# Mutations in a nanobody designed against a Mucilaginibacter DUF2958 protein

The target was a DUF2958 domain-containing protein from Mucilaginibacter.

Target sequence: MENKYPKLFTDEQFSKLIENGSDNSFEKDYPPVVKLFMTNTLCTWLISELDPGYPEIAFGLCDLGMGFPEMGSVSIQKLLDAEDFWRCIKRDNFFEGNYPLSVYAYAARRDEAITENETALKNAAKALKL

Starting nanobody (VHH), numbered sequentially along the chain: QVQLVESGGGLVQPGGRLRLSCAASGFSFLRYVMQWYRQSPGTERELVAAILSSGWSTDYGDSVKGRFTISRDNAKTTVYLEMNSLKPEDTATYYCSALRNGKQYWGRGTQVTVSS

A model of the two together, with the target as the first chain:
């Protein structure tokens, strides 16, 4: 309920992430709610869910800049623990998740990095018949 | 239906090694914290290791650090526990567990016995 990570999420984003994580349906495929990145690296995360029972655990599309973006769970606290003077976790305030996470994942696999290119996302959505 | 099926247990000599496997199905594998627990007769079940689906988030019980390694194959929805330098104190029933949203699911367990 209370926003555990106000540095990274607005209260509205946190509530949405928890709401998405509370859905127990097997086939859920929510749009990412927030884009996080680590400054001075190629690391980017599109987060769609937080675990309501343990909000440190996030689910999303993870790109560590090695050409292998993939969906998975990650610890928000461990991302913050990895910060140093030059490398900080920040939110992209201009990001809008307009497609299901699976569409971003499909496009990212083809591009070997997370992309927000509208043509790539539209092509991915078409390939997934979404 | 959540299913967790452990395998790979057995009898091994001290200093030996074993690899446990846990085949998982019936839930969104990538969203769950996968864990190994163990229990000896007369004791409470204790956490051995835990792993998230992406990246390097693993945790180990103090008594097994440096000897045991948890891993997962997300494509096969399978979790592993590589056990090295086994000691008689490691004798227990080992349980695979999946945790999300305060709910924890358990396998039936596999027996590991370390004895001469």
């Amino acid at each position: 309920m209370e926003n555990k990570y106000p540095k990274l999420f607005t209260d509205e984003q946190f509530s949405k992430l928890i709401e998405n994580g509370s859905d127990n349906s097997f086939e859920k495929d929510y749009p990412p709610v927030v884009k996080l990145f680590m400054t001075n690296t190629l690391c980017t995360w599109l987060i769609s869910e937080l675990d309501p029972g343990y909000p440190e655990i996030a689910f999303g599309l993870c790109d560590l800049g090695m050409g292998f973006p993939e969906m998975g769970s990650v610890s928000i606290q461990k991302l913050l623990d990895a910060e140093d003077f030059w490398r900080c976790i920040k939110r992209d305030n201009f990001f809008e998740g307009n497609y299901p996470l699976s569409v971003y994942a499909y496009a990212a696999r083809r591009d070997e990095a997370i992309t927000e290119n509208e043509t790539a996302l539209k092509n991915a959505a078409k390939a997934l018949k979404l | 239906q959540v299913q967790l099926v452990e395998s790979g247990g057995g009898l091994v000599q001290p200093g030996g090694r074993l690899r446990l496997s846990c085949a998982a199905s019936g839930f969104s594998f990538l969203r769950y914290v996968m864990q190994w627990y163990r229990q000896s007769p007369g004791t409470e079940r204790e956490l051995v290791a835990a792993i998230l689906s992406s990246g390097w988030s693993t945790d180990y019980g103090d008594s097994v650090k440096g000897r045991f390694t948890i891993s997962r194959d997300n494509a096969k929805t399978t979790v592993y526990l590589e056990m090295n330098s086994l000691k008689p104190e490691d004798t227990a029933t080992y349980y695979c567990s999946a945790l999300r949203n305060g709910k924890q699911y358990w396998g039936r367990g596999t027996q590991v016995t370390v004895s001469s």

All structures and effects on binding are predictions, based on how favorably a computer model judged each interface, and none was measured.

Design 1. Leu30Glu, in the binder's CDR1, scored far below the starting nanobody, the initial incumbent. Leu30 had made a backbone hydrogen bond to target Ser73, whereas the mutant could not be placed reliably on the target. Glutamate retains the backbone groups, so the cost probably came from putting a charge near the target's hydrophobic Phe59 and Met71.

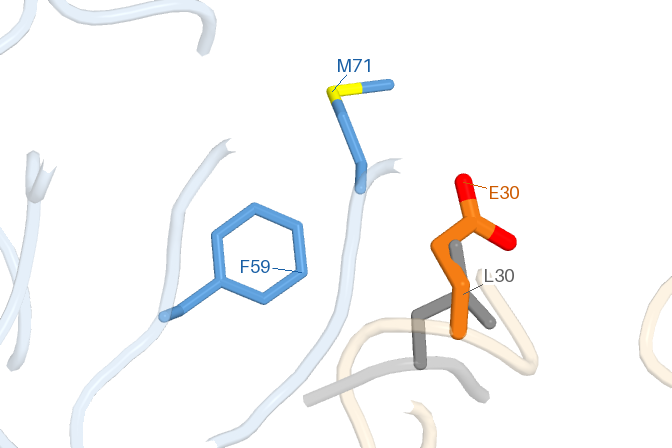
Leu30Glu beside target Phe59 and Met71, with the old side chain in gray, the new one in orange and target residues in blue. Throughout, dashed lines are the polar contacts of just the one model drawn; the description keeps to bonds found in a majority of the models.

Design 2. Leu30Ser also fell far below the incumbent. No dependable binding arrangement emerged, leaving the fate of the bond to target Ser73 unknown. Serine is small and uncharged, which suggested that losing leucine's nonpolar bulk was damaging even without an added charge.

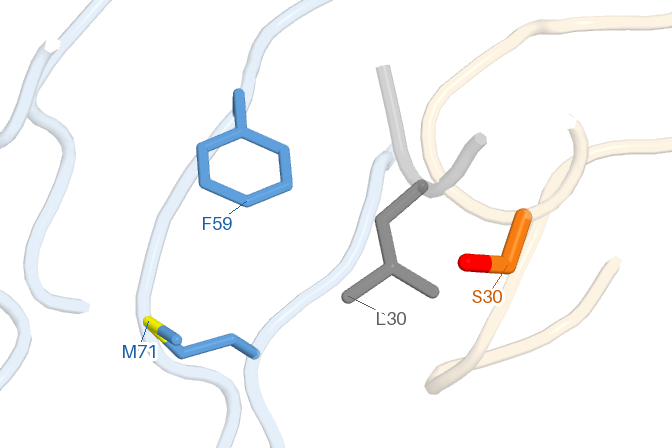
Leu30Ser with target Phe59 and Met71.

Design 3. With Leu30Phe, the design scored far below the incumbent. Its position on the target was again uncertain. Hydrophobicity alone was evidently insufficient, and a rigid ring may not fit where leucine did while the backbone reaches target Ser73.

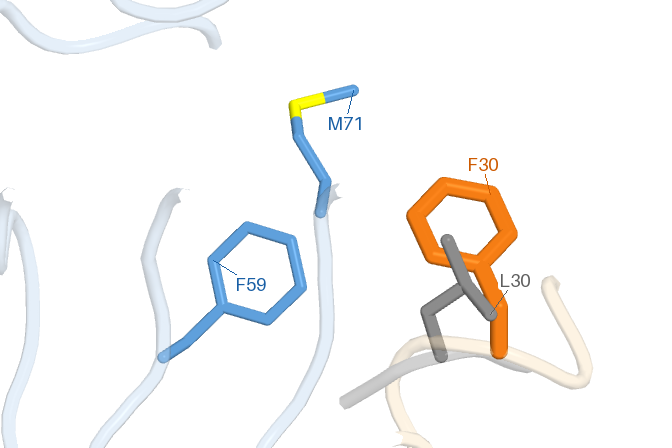
Leu30Phe near target Phe59 and Met71.

Design 4. Leu30Trp and Arg31Met together scored far below the incumbent. Arg31, also in CDR1, had formed a salt bridge with target Glu49 and rested against that residue, Phe59 and the like-charged Lys28. Methionine cannot form the bridge, and tryptophan is much bulkier than leucine. Either mutation could explain why the model found no convincing complex.

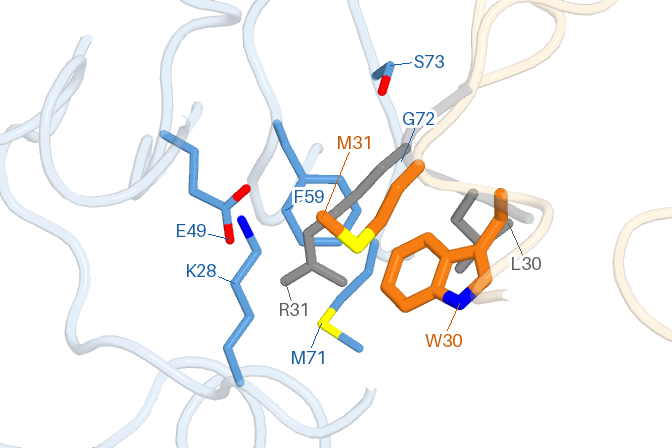
Leu30Trp and Arg31Met, laid onto the earlier design's pose, with target Lys28, Glu49, Phe59, Met71, Gly72 and Ser73.

Design 5. Phe27Asp in CDR1, combined with Leu52Ile in CDR2, came in far below the incumbent. Binder Phe27 had only grazed target Phe26, while Leu52 had packed against target Ile57, Ser73, Val74 and Ser75. The mutant's placement was unreliable. Aspartate may have disturbed the fold of CDR1, or isoleucine's branching may have spoiled the packing, but the two effects could not be separated.

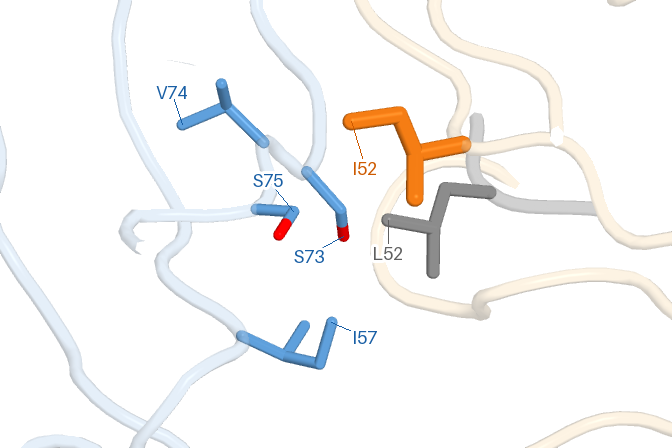
Leu52Ile with target Ile57, Ser73, Val74 and Ser75.

Design 6. Arg31Tyr scored far below the incumbent. It yielded no trustworthy pose. Tyrosine could in principle pack against target Phe59, but it lacks the positive charge that paired with target Glu49, a likely reason for the drop.

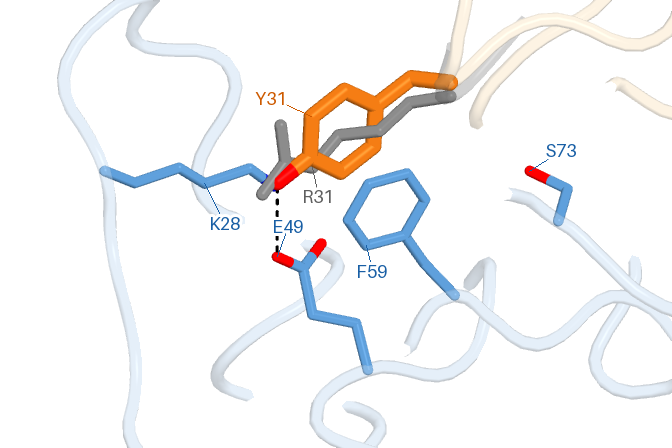
Arg31Tyr among target Lys28, Glu49, Phe59 and Ser73.

Design 7. Arg31Ala likewise ended far below the incumbent. The model could not settle on a complex once both the charge and the long side chain were gone. Arginine's salt bridge and packing apparently outweighed any repulsion from target Lys28.

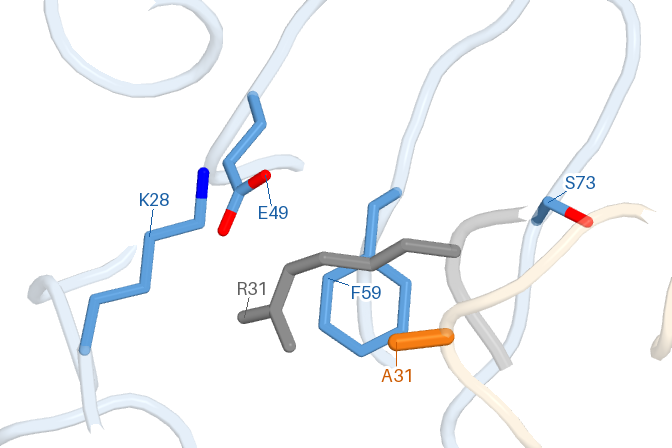
Arg31Ala among target Lys28, Glu49, Phe59 and Ser73.

Design 8. Arg100Asn, in CDR3, scored below the incumbent. Arginine had hydrogen-bonded to target Asn24 and the backbone of target Gly21, despite lying near target Lys28. The shorter asparagine merely brushed target Asp51. Binder Asn101 gained hydrogen bonds to the backbone of target Gly21 and Ser22, and binder Ser28 packed against target Phe26, but these gains apparently did not make up for arginine's reach.

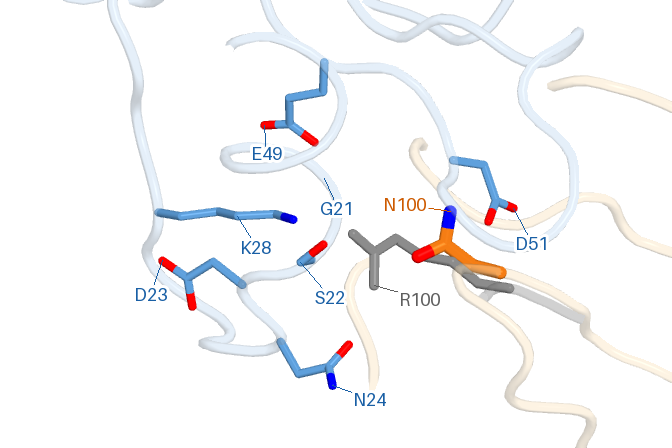
Arg100Asn with target Gly21, Ser22, Asp23, Asn24, Lys28, Glu49 and Asp51.

Design 9. Trp56Tyr, in CDR2, scored about level with the incumbent, which was retained. Tryptophan had rested on target Leu64, whereas tyrosine made no consistent contact. That packing therefore seemed to contribute little.

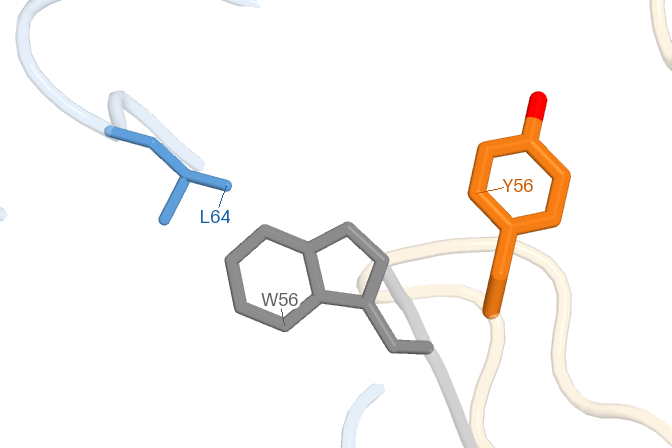
Trp56Tyr beside target Leu64.

Design 10. Leu52Met, paired with Gly102Ser in CDR3, fell below the incumbent. Methionine kept the packing against target Ile57, Val74 and Ser75 but lost it against Ser73. Binder Ser102 lightly touched target Asp51 and Gly53, where glycine had only skimmed Gly53. A looser fit at position 52 was plausible, although neither mutation was tested alone.

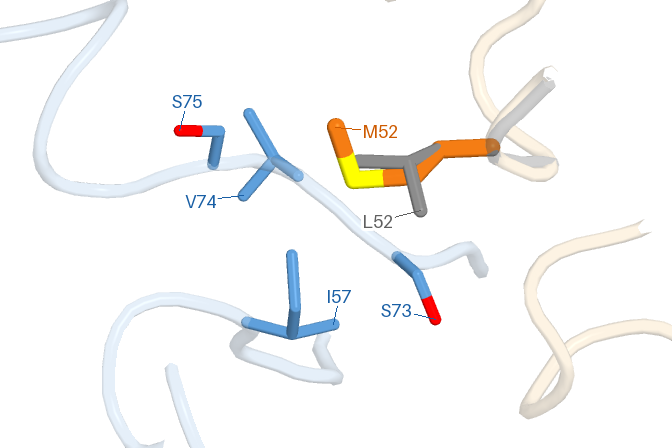
Leu52Met with target Ile57, Ser73, Val74 and Ser75.

Design 11. Ser53Asn, in CDR2, placed far below the incumbent. The serine had hydrogen-bonded to the backbone of target Ser73, and the mutant had no well-defined position on the target. Asparagine can also form hydrogen bonds, but it may be too large for such a close approach to the strand.

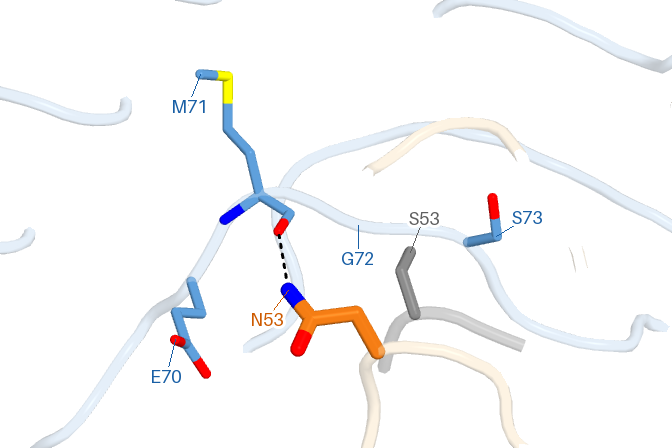
Ser53Asn alongside target Glu70, Met71, Gly72 and Ser73.

Design 12. Thr58Gly, in CDR2, scored above the incumbent and replaced it. Threonine had made only glancing contact with target Lys78, and glycine made no persistent contact at all. The contacts did not explain the gain, though added backbone freedom may have helped the loop settle.

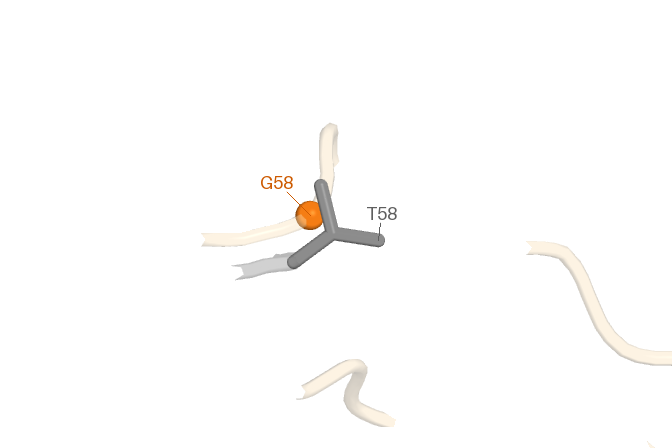
Thr58Gly, with no target residue close enough to be drawn.

Design 13. Val33Lys in CDR1 and Ser57Asp in CDR2, added to design 12, scored above it and gave the new incumbent. Binder Asp57 formed a salt bridge with target Lys78, which serine had scarcely reached. Binder Lys33 brushed target Tyr54 and Ile57, where valine had made no lasting contact. Meanwhile, binder Arg100 lost a salt bridge with target Glu49 that was present in design 12. The new charge pair was a plausible source of the gain, but its share was not isolated.

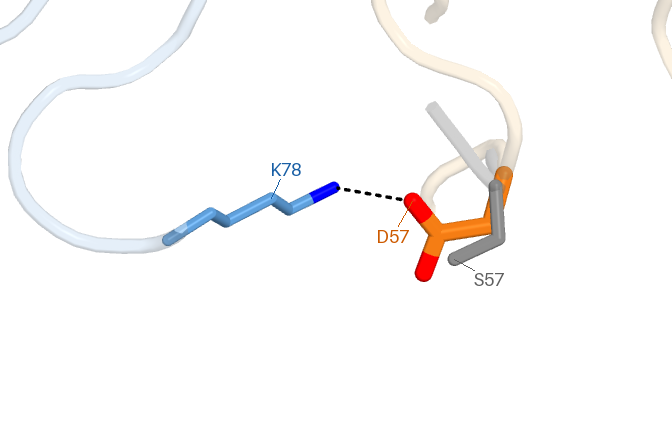
Ser57Asp with target Lys78.

Design 14. Ser53Asp scored below the incumbent, design 13. Aspartate stayed only marginally in touch with target Ser73 and lacked serine's hydrogen bond. The neighboring binder Ser54 also lost its backbone-to-backbone bond with target Ser73 and its packing against target Gly72, although binder Arg100 regained the bridge to target Glu49. As with asparagine, a larger side chain appeared to hinder CDR2 from lying against the strand.

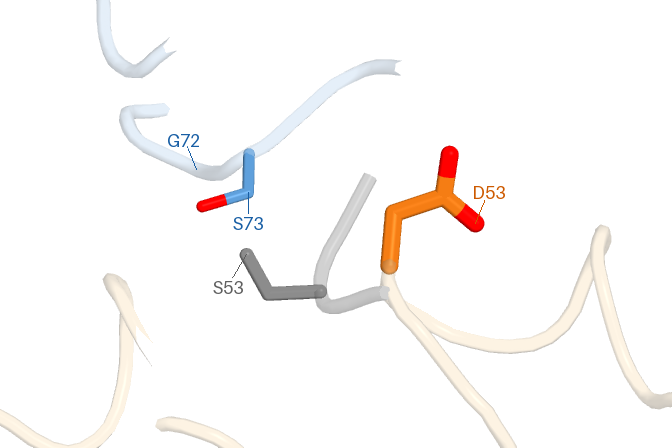
Ser53Asp beside target Gly72 and Ser73.

Design 15. The combination of Leu30Ile and Asn101Tyr, in CDR1 and CDR3, scored far below the incumbent. Isoleucine kept the backbone bond to target Ser73 and the packing that leucine now made against target Met71, and it added target Phe59. Tyrosine kept asparagine's backbone bond to target Asp51 and packing against Pro52, and reached target Ser22, but lost the hydrogen bond to the backbone of target Gly53. Elsewhere, binder Trp56 packed against target Leu79, and binder Asp57 gained a backbone hydrogen bond to target Lys78. The lost bond or isoleucine's shape may have mattered, but the contacts did not account for so large a fall.

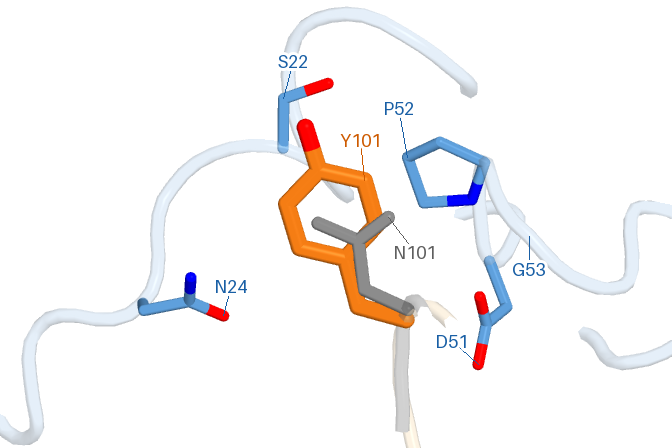
Asn101Tyr with target Ser22, Asn24, Asp51, Pro52 and Gly53.

Design 16. Leu52Asn with Ser53Asn finished far below the incumbent. No credible complex was predicted. The pair put a polar amide where leucine had met target Ile57 and Val74, and replaced the serine bonded to the backbone of target Ser73. Ser53Asn alone had caused a large drop in design 11, so the effect of Leu52Asn remained unresolved.

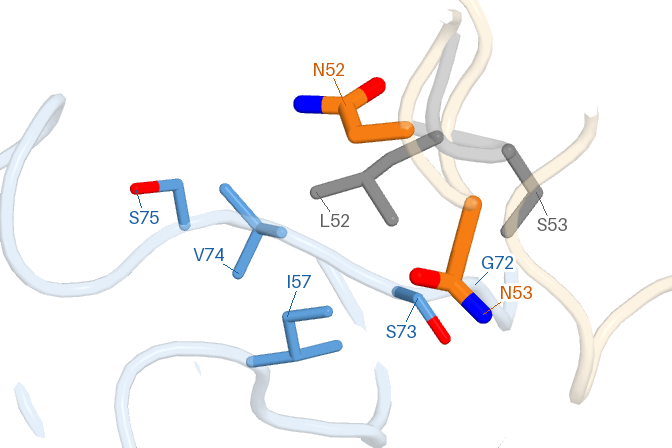
Leu52Asn and Ser53Asn, laid onto the earlier design's pose, with target Ile57, Gly72, Ser73, Val74 and Ser75.

Design 17. Gly102Lys scored above design 13 and became the incumbent. Glycine had hardly met target Gly53, whereas lysine packed against both target Gly53 and Tyr54. No salt bridge appeared, so the benefit probably came from the long aliphatic portion of lysine covering this loop, which the short serine in design 10 had not done.

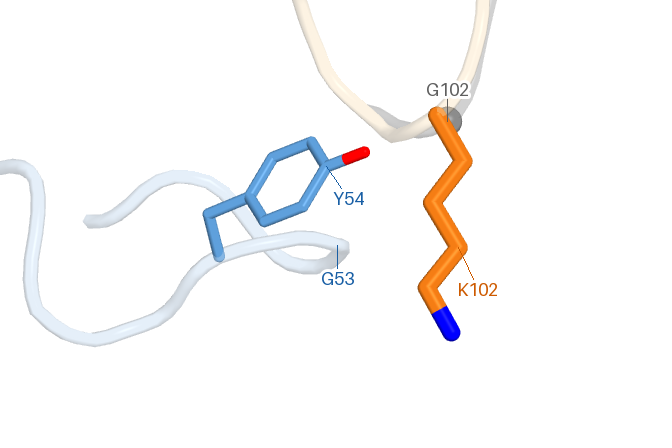
Gly102Lys with target Gly53 and Tyr54.

Design 18. Leu52Val scored far below the incumbent, design 17. Valine still packed against target Ile57, Ser73 and Val74 but no longer against Ser75. In CDR3, binder Leu99 and Lys102 both lost their packing against target Tyr54. The shorter, differently branched side chain may have shifted how the whole nanobody sat on the target.

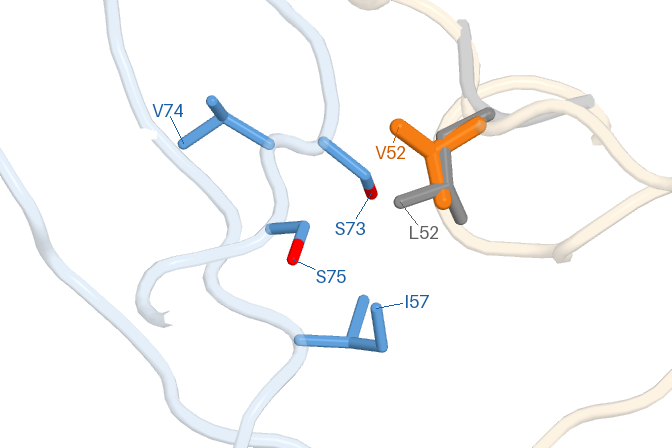
Leu52Val with target Ile57, Ser73, Val74 and Ser75.

Design 17 was the best overall, carrying Val33Lys, Ser57Asp, Thr58Gly and Gly102Lys. It scored far above the starting nanobody, and its interface was predicted with confidence.

Final sequence: QVQLVESGGGLVQPGGRLRLSCAASGFSFLRYKMQWYRQSPGTERELVAAILSSGWDGDYGDSVKGRFTISRDNAKTTVYLEMNSLKPEDTATYYCSALRNKKQYWGRGTQVTVSS

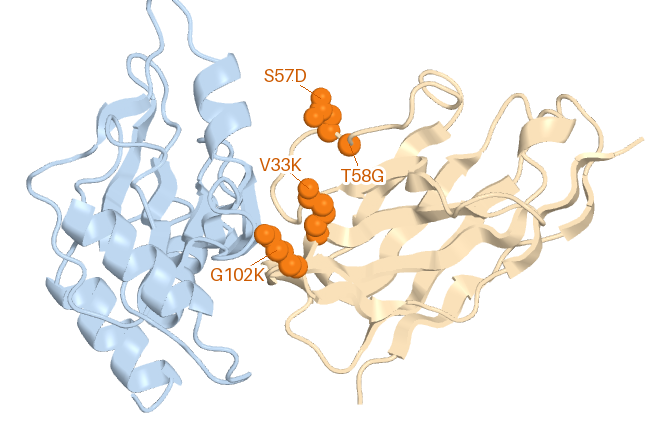
The final complex, with the target in pale blue, the binder in pale orange and side chains that differ from the start as orange spheres.

The predictions favored a binder closely fitted to the target strand around Ser73. Binder Leu30 and Ser54 bonded to that residue through their backbones, and the small hydroxyl side chain of binder Ser53 reached its main chain. Leucine was preferred at binder position 30, against target Met71, and at position 52, against target Ile57 and Ser73 to Ser75. Every design that replaced either leucine scored lower, even with another hydrophobic residue, though several carried a second mutation.

Around this core, the predictions favored arginine at binder position 31 for target Glu49 and Phe59, and at position 100 for target Gly21 and Asn24. The target loop from Asp51 to Tyr54 was met by hydrogen bonds from binder Asn101 and aliphatic packing from Leu99 and Lys102. Target Lys78 paired with acidic side chains, binder Asp57 and the unchanged Asp59. Glycine was favored at binder position 58, and position 56 tolerated tyrosine. The changes to avoid, by these predictions, were reshaping either leucine, enlarging Ser53, and exchanging either arginine for a neutral residue.